A binder for this site on an HAD-IIA family hydrolase from Pseudomonadota has to satisfy two kinds of chemistry at once. Helices present aromatic and aliphatic side chains, while the neighbouring loops and strand offer carboxylates and backbone groups, which are costly to bury without a polar partner.

The target sequence is: MPHFDFFIDIDGVLYDGNLPIEGGPETIRFIRSIGGRILLVTNTTRMSVRRVEEQLASFGYDIPGEEIFSVSQATLDYVTRHYGKARCFLITDDSVEDMFRQAGHTVIQDASPRDVDVVVIGVSKWPDFGQLDAAWHLIEGGAEAIAMHRDPTFPDGGIMRLGLGGIVAALESVTDIPITTIGKPNAGFFQLALAKSGFDPEHTIMVGDSLEADIRGARSVGLKTLFVRSGTNANAPTPVDSDWELPSIGALPKWYRETFQS

The starting binder is a 117-residue nanobody: EVQLVESGGGLVQTGGSLRLSCTASGSLFSRLRLGWYRQVPGTQYELVAGINHRGYAFYEDSVKGRFTISRDNAKNTLYLQMNSLKPEDTGMYYCAGKLPREILLSWGQGTQVTVSS

Predicted complex (target, then binder):
């Protein structure tokens, strides 16, 4: 019987807004019962890991915070790997600044300093023009520009808003190289998750609802893929380019038994 | 992808100097973000120095003032000048690089630096 560990997306897989996906908690217990390890993977920067952990618990999930790998953690891991201890200009929320300080990076609050190694962009709100202009001058001075993701839009109270991808496009109009983007579907995101978890890529299944972010991303680094129709791409035409597909994560225990246990 | 080959390691006494070189295959060198990393066997590797495509250099605190990273795009070569070497500088030194959009580093095979007391 094969051993698998699981990367699992959160939104559209474990819950959809304020509604849990049926059978989700039971599936988590099943994966643990067969010796599988779990790492949740998410591109959102708008909800802290603690808030995600609390919301999961309210739905009956028993998933501790150390089993959650956010794009903010992935960004921190990237900066640490490439710079050691870096001087960082952060256009992020305060919880990300705290993460960088605790990891030994220097967080620069004043746009005046010219000795900045990285500029990190992961805003929850639009920066003003002055912040963007300061970021550009730091990039011109040698700092690497890093964006947590490049989604072009995001939902906000029932209205679609211009997202981080718009800020990235604006800065890319004046930079000489593309801005490094960390989050899914980038191969590097999954490699950072593998390094943190210690999972073997040949024995890891990515469970996701997004064909672009989750499935194509995971396949690019040799993970097995399990597409679920409970979220973003629920109505995608068959066939999809995934190793397996299910109507939801709740169907996983039956599918696993039928596929691998005879 | 990018293939990197290091040279210049060796045995040197405390206070001595070495110059490491790293050559890249292919035509992508001038776009690379490059660095030197070191590892003592059985431990994690650490950044020693890095340099971006425009020549902005940065250093780990323990080597500032002693080590100088540089690049020569015409020769597709990255350098690390290591002066005032100490026994704690002993380790395997790796050249590493990435293209601007990539997150993962491509690594060389390493060159041994040994500093005798």
């Amino acid at each position: 019987m094969p051993h698998f560990d699981f990367f699992i997306d959160i939104d559209g897989v474990l819950y959809d807004g304020n509604l849990p996906i049926e059978g989700g908690p039971e599936t988590i217990r099943f994966i643990r019962s067969i010796g599988g390890r779990i790492l949740l993977v998410t591109n959102t920067t708008r909800m802290s890991v603690r808030r995600v952990e609390e919301q999961l618990a309210s739905f009956g999930y028993d998933i501790p915070g150390e089993e959650i790998f956010s794009v903010s953690q992935a960004t921190l891991d990237y900066v640490t790997r490439h710079y050691g201890k870096a001087r960082c200009f952060l256009i992020t929320d305060d919880s990300v600044e705290d993460m960088f300080r605790q990891a030994g990076h220097t967080v620069i609050q004043d746009a005046s300093p010219r000795d900045v190694d990285v500029v990190v962009i992961g805003v929850s709100k639009w920066p003003d023009f002055g912040q963007l202009d300061a970021a550009w001058h730091l990039i011109e001075g040698g700092a690497e520009a890093i964006a947590m993701h490049r989604d072009p839009t995001f939902p906000d109270g029932g209205i679609m808003r211009l997202g981080l991808g718009g800020i990235v496009a604006a800065l890319e109009s004046v930079t000489d190289i593309p801005i490094t983007t960390i989050g899914k579907p980038n191969a590097g995101f999954f490699q950072l998750a593998l390094a943190k978890s210690g999972f073997d890529p040949e024995h890891t299944i990515m469970v996701g609802d997004s064909l672009e972010a989750d499935i194509r991303g995971a396949r690019s680094v040799g993970l097995k893929t399990l597409f679920v129709r409970s979220g973003t791409n629920a109505n995608a035409p068959t066939p999809v380019d995934s190793d397996w597909e299910l109507p939801s994560i709740g169907a996983l225990p039956k599918w696993y038994r039928e596929t691998f246990q005879s | 992808e990018v293939q990197l080959v290091e040279s210049g390691g060796g045995l040197v006494q405390t206070g001595g100097s070495l110059r490491l070189s790293c050559t890249a295959s292919g035509s992508l060198f001038s776009r690379l973000r490059l660095g030197w990393y070191r590892q003592v066997p059985g431990t994690q590797y650490e950044l020693v120095a890095g340099i971006n495509h425009r020549g902005y250099a940065f250093y780990e605190d323990s080597v500032k003032g002693r080590f100088t990273i540089s690049r020569d795009n015409a020769k597709n070569t990255l350098y690390l000048q290591m002066n005032s070497l100490k026994p704690e500088d002993t380790g395997m030194y790796y050249c590493a690089g990435k293209l601007p959009r990539e997150i993962l580093l491509s690594w060389g095979q390493g060159t041994q630096v040994t500093v005798s007391s």

All structures and binding outcomes here are computed, and none has been tested by experiment. Numbering runs sequentially along each chain, with no antibody scheme. Each trial makes substitutions in the best binder so far, called the reference.

Trial 1 changes Lys98 to Arg in CDR3. The lysine lies against target Tyr78 and His82 and forms a salt bridge with target Glu144. Predicted binding comes out far weaker than for the reference. The variant has no reliable pose, which suggests that the bulkier guanidinium fits poorly despite keeping the charge.

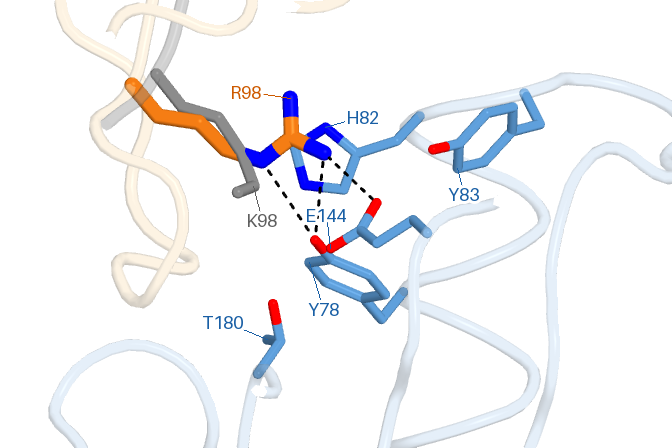
Lys98 to Arg, with the old side chain gray, the new one orange and target residues, including Tyr78, His82 and Glu144, blue. Throughout, dashed lines are the polar contacts of just the one model drawn; only those that persist from model to model count as bonds in the text.

Trial 2 changes Leu105 to Ala in CDR3, where the leucine rests on target His82. This variant is predicted to be a much weaker binder. It cannot be placed with confidence, so the leucine's bulk may help seat the loop.

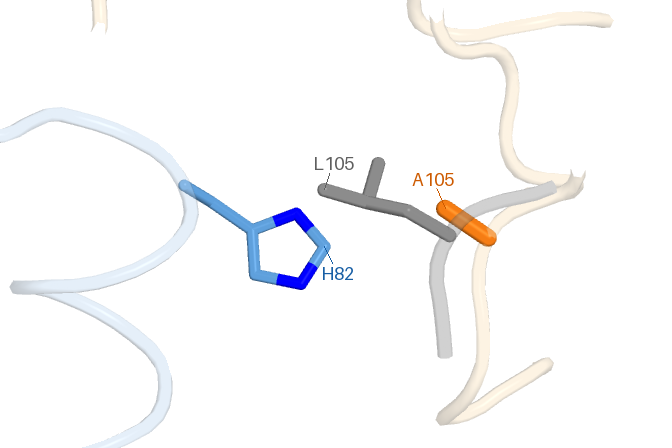
Leu105 to Ala beside target His82, with the variant laid onto the earlier design's pose.

Trial 3 changes Arg33 to Lys in CDR1. The arginine hydrogen-bonds to target Tyr83 and pairs with target Glu144. If we introduce lysine, we expect tighter binding. Lys33 touches both residues without those polar bonds, and binder Tyr37 loses a hydrogen bond too, so the contacts do not explain the gain. This design becomes the reference.

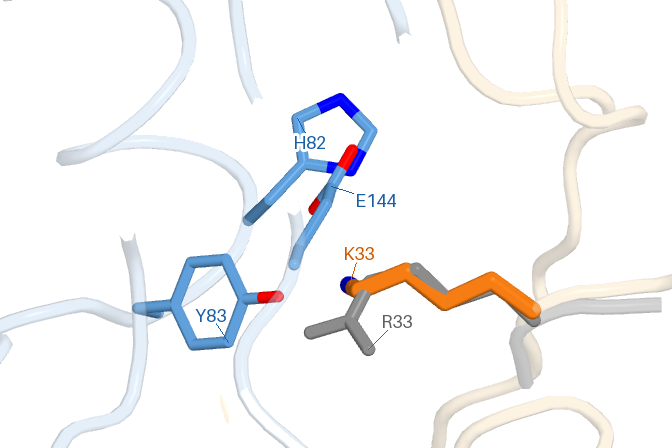
Arg33 to Lys near target His82, Tyr83 and Glu144.

Trial 4 combines Lys98 to Arg, Arg101 to Leu and Leu105 to Ala. Lys98 now bonds to target Tyr78, Thr180 and Glu144, Arg101 touches target Pro178, and Leu105 meets target Arg81 and His82. The variant is expected to bind far less tightly. No dependable pose emerges. Two of these substitutions were already harmful alone, and the effect of Leu101 cannot be separated from theirs.

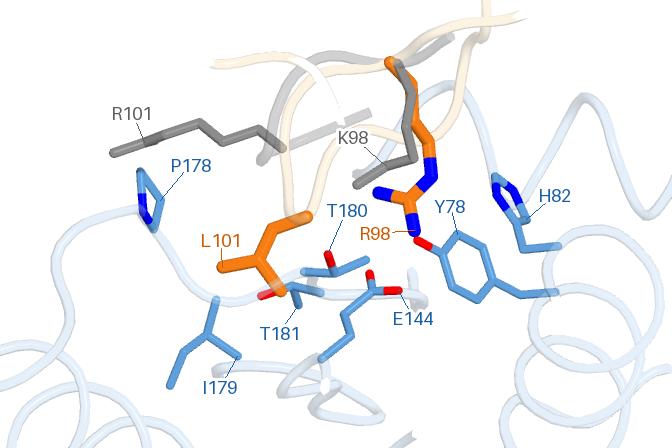
Lys98 to Arg and Arg101 to Leu, laid onto the earlier pose, near target Tyr78, Glu144 and Pro178.

Trial 5 changes Ile103 to Phe in CDR3. The isoleucine sits in a hydrophobic patch formed by target Tyr78, Ile182, Gly188 and Leu192. The variant is modelled as a far worse binder. Its placement is uncertain, perhaps because the loop, in this version of the binder, cannot seat a rigid ring.

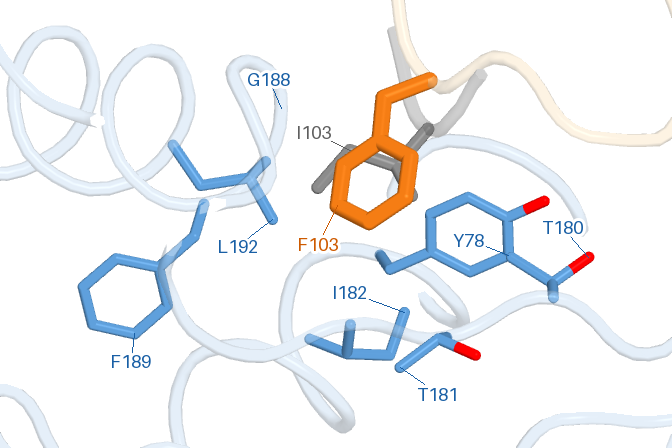
Ile103 to Phe among target Tyr78, Ile182, Phe189 and Leu192.

Trial 6 combines Lys33 to Arg with Arg54 to Gln and Tyr56 to His in CDR2. Lys33 touches target Tyr83 and Glu144, Arg54 forms salt bridges with target Glu140 and Asp176, and Tyr56 bonds to the backbone of that Glu140. Computed binding comes out weaker. Arg33 bonds to target His82 and His56 to target Asp117, but Gln54 only grazes the surface, and binder His53 lets go of target Asp176. The lost contacts may outweigh the new ones.

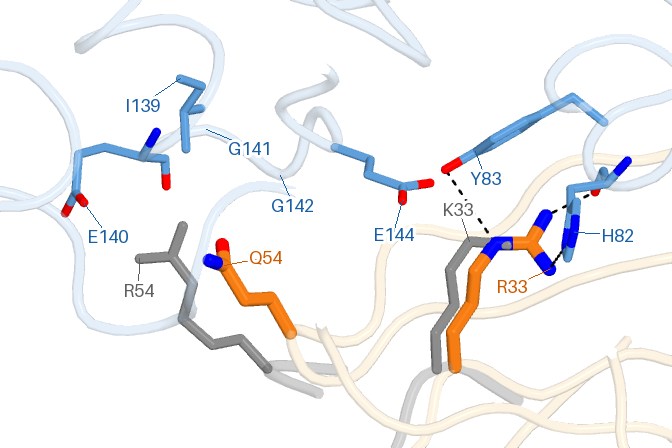
Lys33 to Arg and Arg54 to Gln near target His82, Tyr83, Glu140 and Glu144.

Trial 7 pairs Lys33 to Arg with Lys98 to Ala. Both lysines contact target Glu144, with Lys98 supplying the salt bridge. This variant is a much weaker binder in the prediction. Arg33 takes over that bridge and a hydrogen bond to target Tyr78, while Ala98 hardly reaches the target. Losing the bond to target Thr180, and that between binder His53 and target Asp176, may contribute.

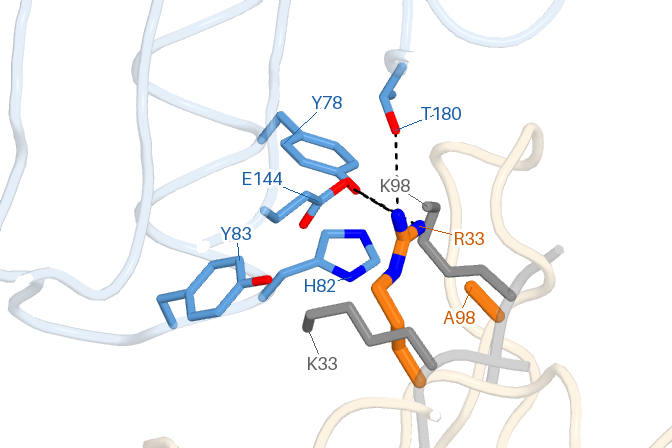
Lys33 to Arg and Lys98 to Ala near target Tyr78, Glu144 and Thr180.

Trial 8 changes Arg54 to Ser and Phe58 to Tyr. The arginine pairs with target Glu140 and Asp176, and the phenylalanine leans on target Tyr83. With both substitutions, we expect much looser binding. Tyr58 adds a hydrogen bond to the backbone of target His82, but Ser54 makes no lasting contact and binder His53 loses target Asp176. Serine may be too short to anchor CDR2, though neither change is tested alone.

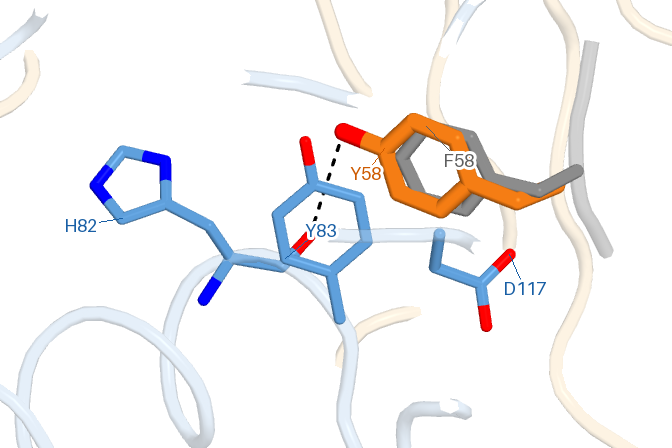
Phe58 to Tyr near target His82, Tyr83 and Asp117.

Trial 9 combines Arg54 to Gln, Tyr56 to His and Lys98 to Ala. The first two old residues hold the region around target Glu140, and the lysine bonds to target Tyr78, Thr180 and Glu144. The variant is predicted to bind more tightly, and it becomes the reference.

Gln54 now hydrogen-bonds to the backbone of target Ile139, Gly142 and Ala143, a task suited to an amide that can both donate and accept. His56 bonds to target Asp117. With position 98 small, binder Lys33 inherits the bonds to target Tyr78 and Glu144, so one lysine may serve better here than two. These substitutions fared poorly alongside Arg33 in trials 6 and 7, which suggests that the combination matters.

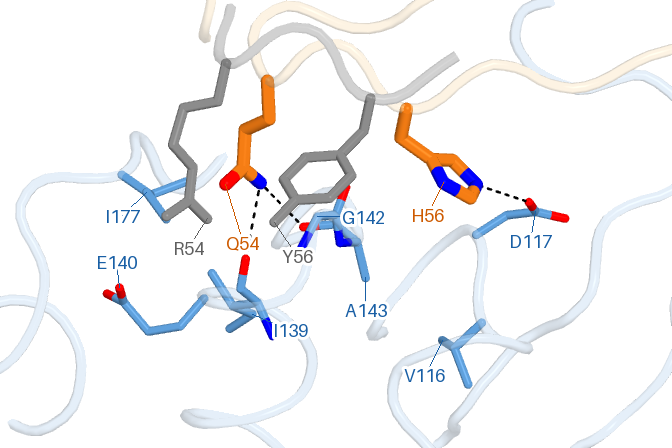
Arg54 to Gln and Tyr56 to His near target Asp117, Ile139, Gly142 and Ala143.

Trial 10 changes His53 to Phe and Ile103 to Phe. The histidine now touches only target Pro178, and the isoleucine occupies the hydrophobic patch. The variant is modelled as a better binder, and both substitutions are carried forward. Phe53 lies against target Glu144, while Phe103 keeps most of the isoleucine's partners and reaches target Phe189. Fuller packing plausibly helps. Given trial 5, the ring seems to depend on Phe53 or the substitutions from trial 9.

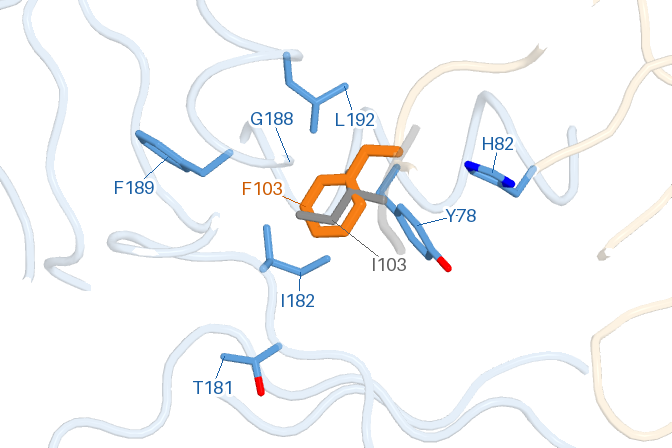
Ile103 to Phe among target Tyr78, His82, Ile182, Phe189 and Leu192.

Trial 11 combines Phe53 to Trp, Phe103 to Thr and Leu104 to Tyr. The two rings cover target Glu144 and the hydrophobic patch, and the leucine touches target Arg81 and Gln191. The prediction is for far weaker binding. Trp53 keeps its partner, but Thr103 packs only against target Tyr78, and Tyr104 merely brushes target Gln191. Binder Asn52 also loses target Tyr83. Uncovering the patch is a likely part of the cost.

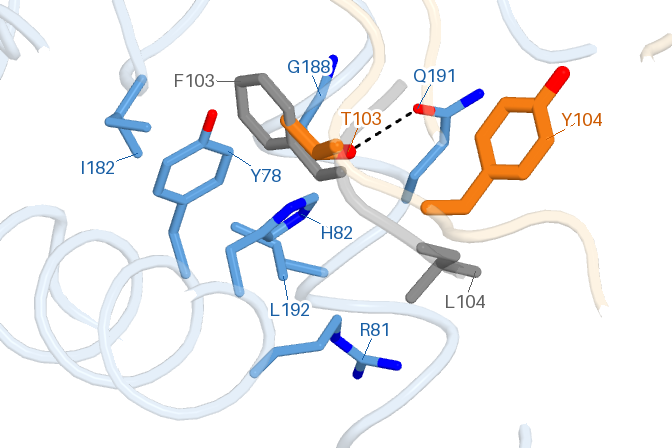
Phe103 to Thr and Leu104 to Tyr near target Tyr78, Arg81, Ile182 and Gln191.

Trial 12 changes Lys33 to Arg alone. The lysine bonds to target Tyr78 and Glu144 and lies along target His82 and Tyr83. This variant is computed to be a much weaker binder. It has no trustworthy pose, so there are no contacts to explain the drop.

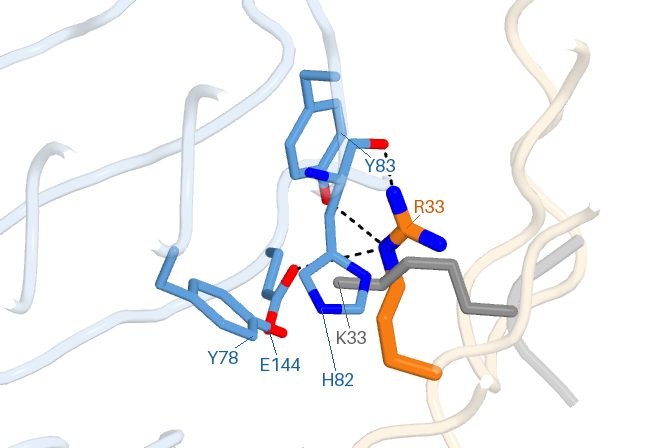
Lys33 to Arg among target Tyr78, His82, Tyr83 and Glu144.

Trial 13 changes Leu104 to Trp, where the leucine meets target Arg81 and Gln191. If we introduce tryptophan, we expect looser binding. The indole keeps both partners and adds target Ala195, but binder Lys33 loses contact with target His82. The larger ring may shift the neighbouring interface.

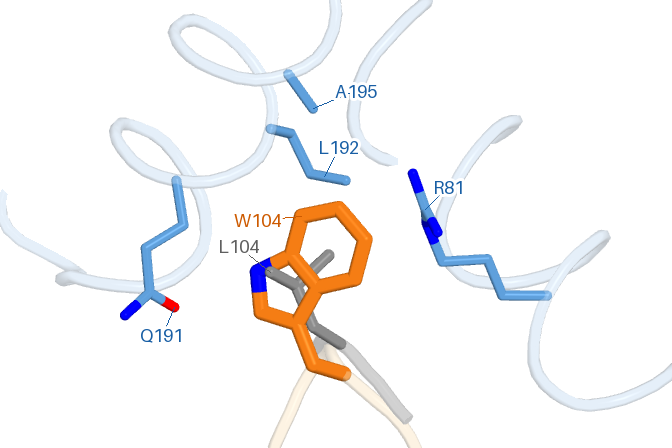
Leu104 to Trp near target Arg81, Gln191 and Ala195.

Trial 14 combines Lys33 to Arg, Asn52 to Ser and Phe103 to Leu. Lys33 links target Tyr78 and Glu144, Asn52 links target Tyr83 and the Gly142 backbone, and Phe103 fills the patch. The variant is expected to bind far less tightly. Arg33 keeps the lysine's bonds, but Ser52 loses both of the asparagine's, and Leu103 misses target Phe189. Either smaller side chain could contribute, as could the arginine.

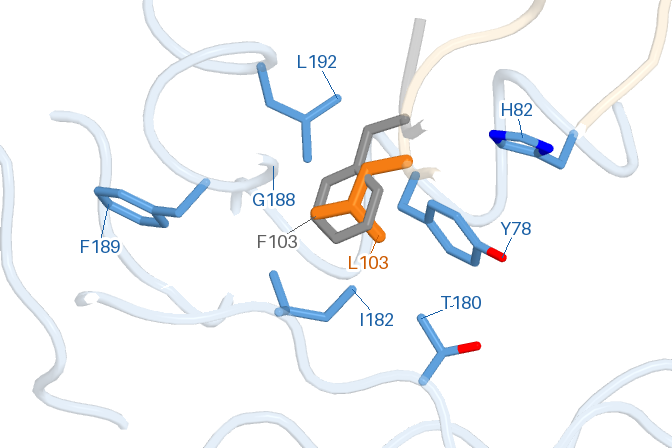
Phe103 to Leu among target Tyr78, Ile182, Phe189 and Leu192.

Trial 15 changes Leu28 to Asp, at a CDR1 position with no persistent target contact. The variant is modelled as about as good a binder as the reference, which stays. Asp28 also finds no partner, probably because it lies outside the interface.

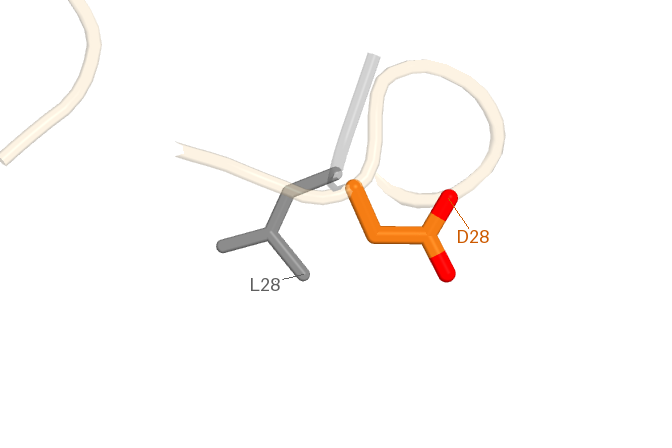
Leu28 to Asp, with no target residue close enough to draw.

Trial 16 pairs Leu28 to Asp with Lys33 to Arg. The leucine is clear of the target, while the lysine bonds to target Tyr78 and Glu144. Predicted binding comes out about equal, and the reference is kept. Asp28 remains free, and Arg33 holds only target Tyr78. The contacts do not explain why arginine is tolerated here and so costly in trial 12.

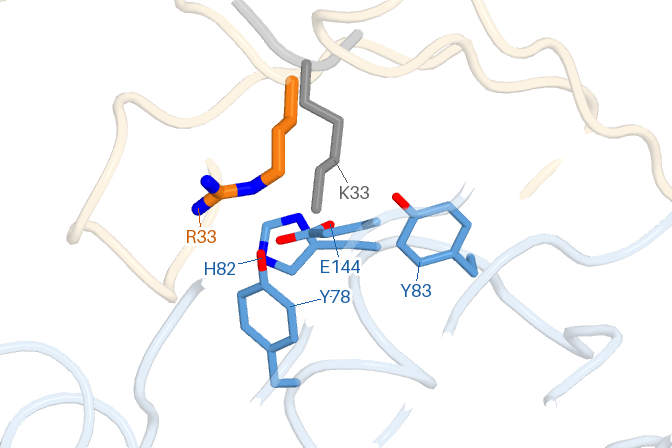
Lys33 to Arg beside target Tyr78, His82, Tyr83 and Glu144.

Trial 17 pairs Lys33 to Arg with Gly55 to Asp. The lysine has the same partners as before, and the CDR2 glycine has no stable ones. This variant is predicted to bind much like the reference and is not adopted. Arg33 bonds to target Tyr78 and Glu144, while Asp55 stays unengaged. Both tolerated arginine variants add an aspartate, so overall charge could matter, but that is speculation.

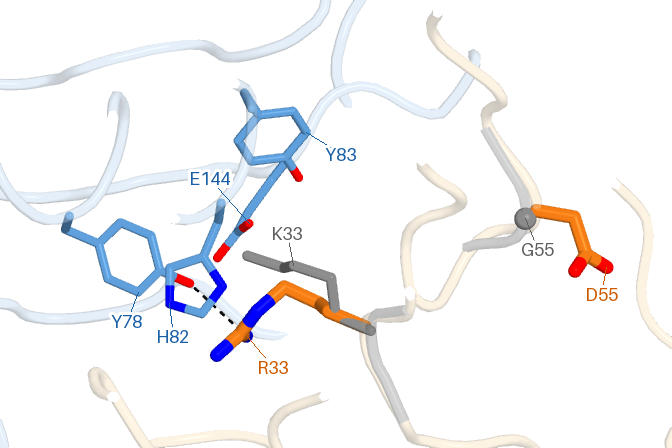
Lys33 to Arg and Gly55 to Asp, with target Tyr78, His82, Tyr83 and Glu144.

The best design overall comes from trial 10 and carries Arg33 to Lys, His53 to Phe, Arg54 to Gln, Tyr56 to His, Lys98 to Ala and Ile103 to Phe. Its interface is confidently modelled, and its predicted binding is far better than that of the starting design.

Its sequence is: EVQLVESGGGLVQTGGSLRLSCTASGSLFSRLKLGWYRQVPGTQYELVAGINFQGHAFYEDSVKGRFTISRDNAKNTLYLQMNSLKPEDTGMYYCAGALPREFLLSWGQGTQVTVSS

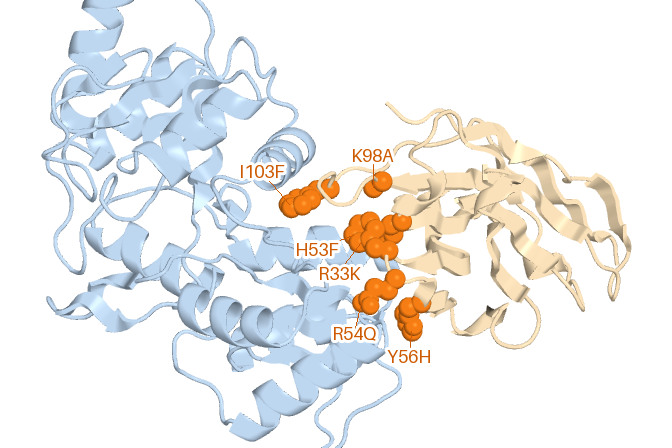
The whole final complex, with the target pale blue, the binder pale orange and side chains that differ from the start as orange spheres.

On the target's helices, the predictions favor well-fitted hydrophobic side chains from the binder: Phe103 in the patch around target Tyr78, Ile182, Phe189 and Leu192, Leu104 against target Arg81 and Gln191, and Leu105 on target His82. At the centre, they favor binder Lys33 linking target Tyr78 and Glu144, accompanied by a small Ala98 and by Phe53. Along the polar edge, they favor hydrogen bonding from CDR2, with Asn52 and Gln54 reaching the target backbone and His56 meeting target Asp117.

The predictions argue against arginine at binder position 98, alanine at 105 and tryptophan at 104, and arginine at 33 is at best neutral. Serine at 52 or 54 and smaller residues at 103 also look unfavorable, though they appear only in combinations. The favored residues are best kept together, since several fare poorly in other company.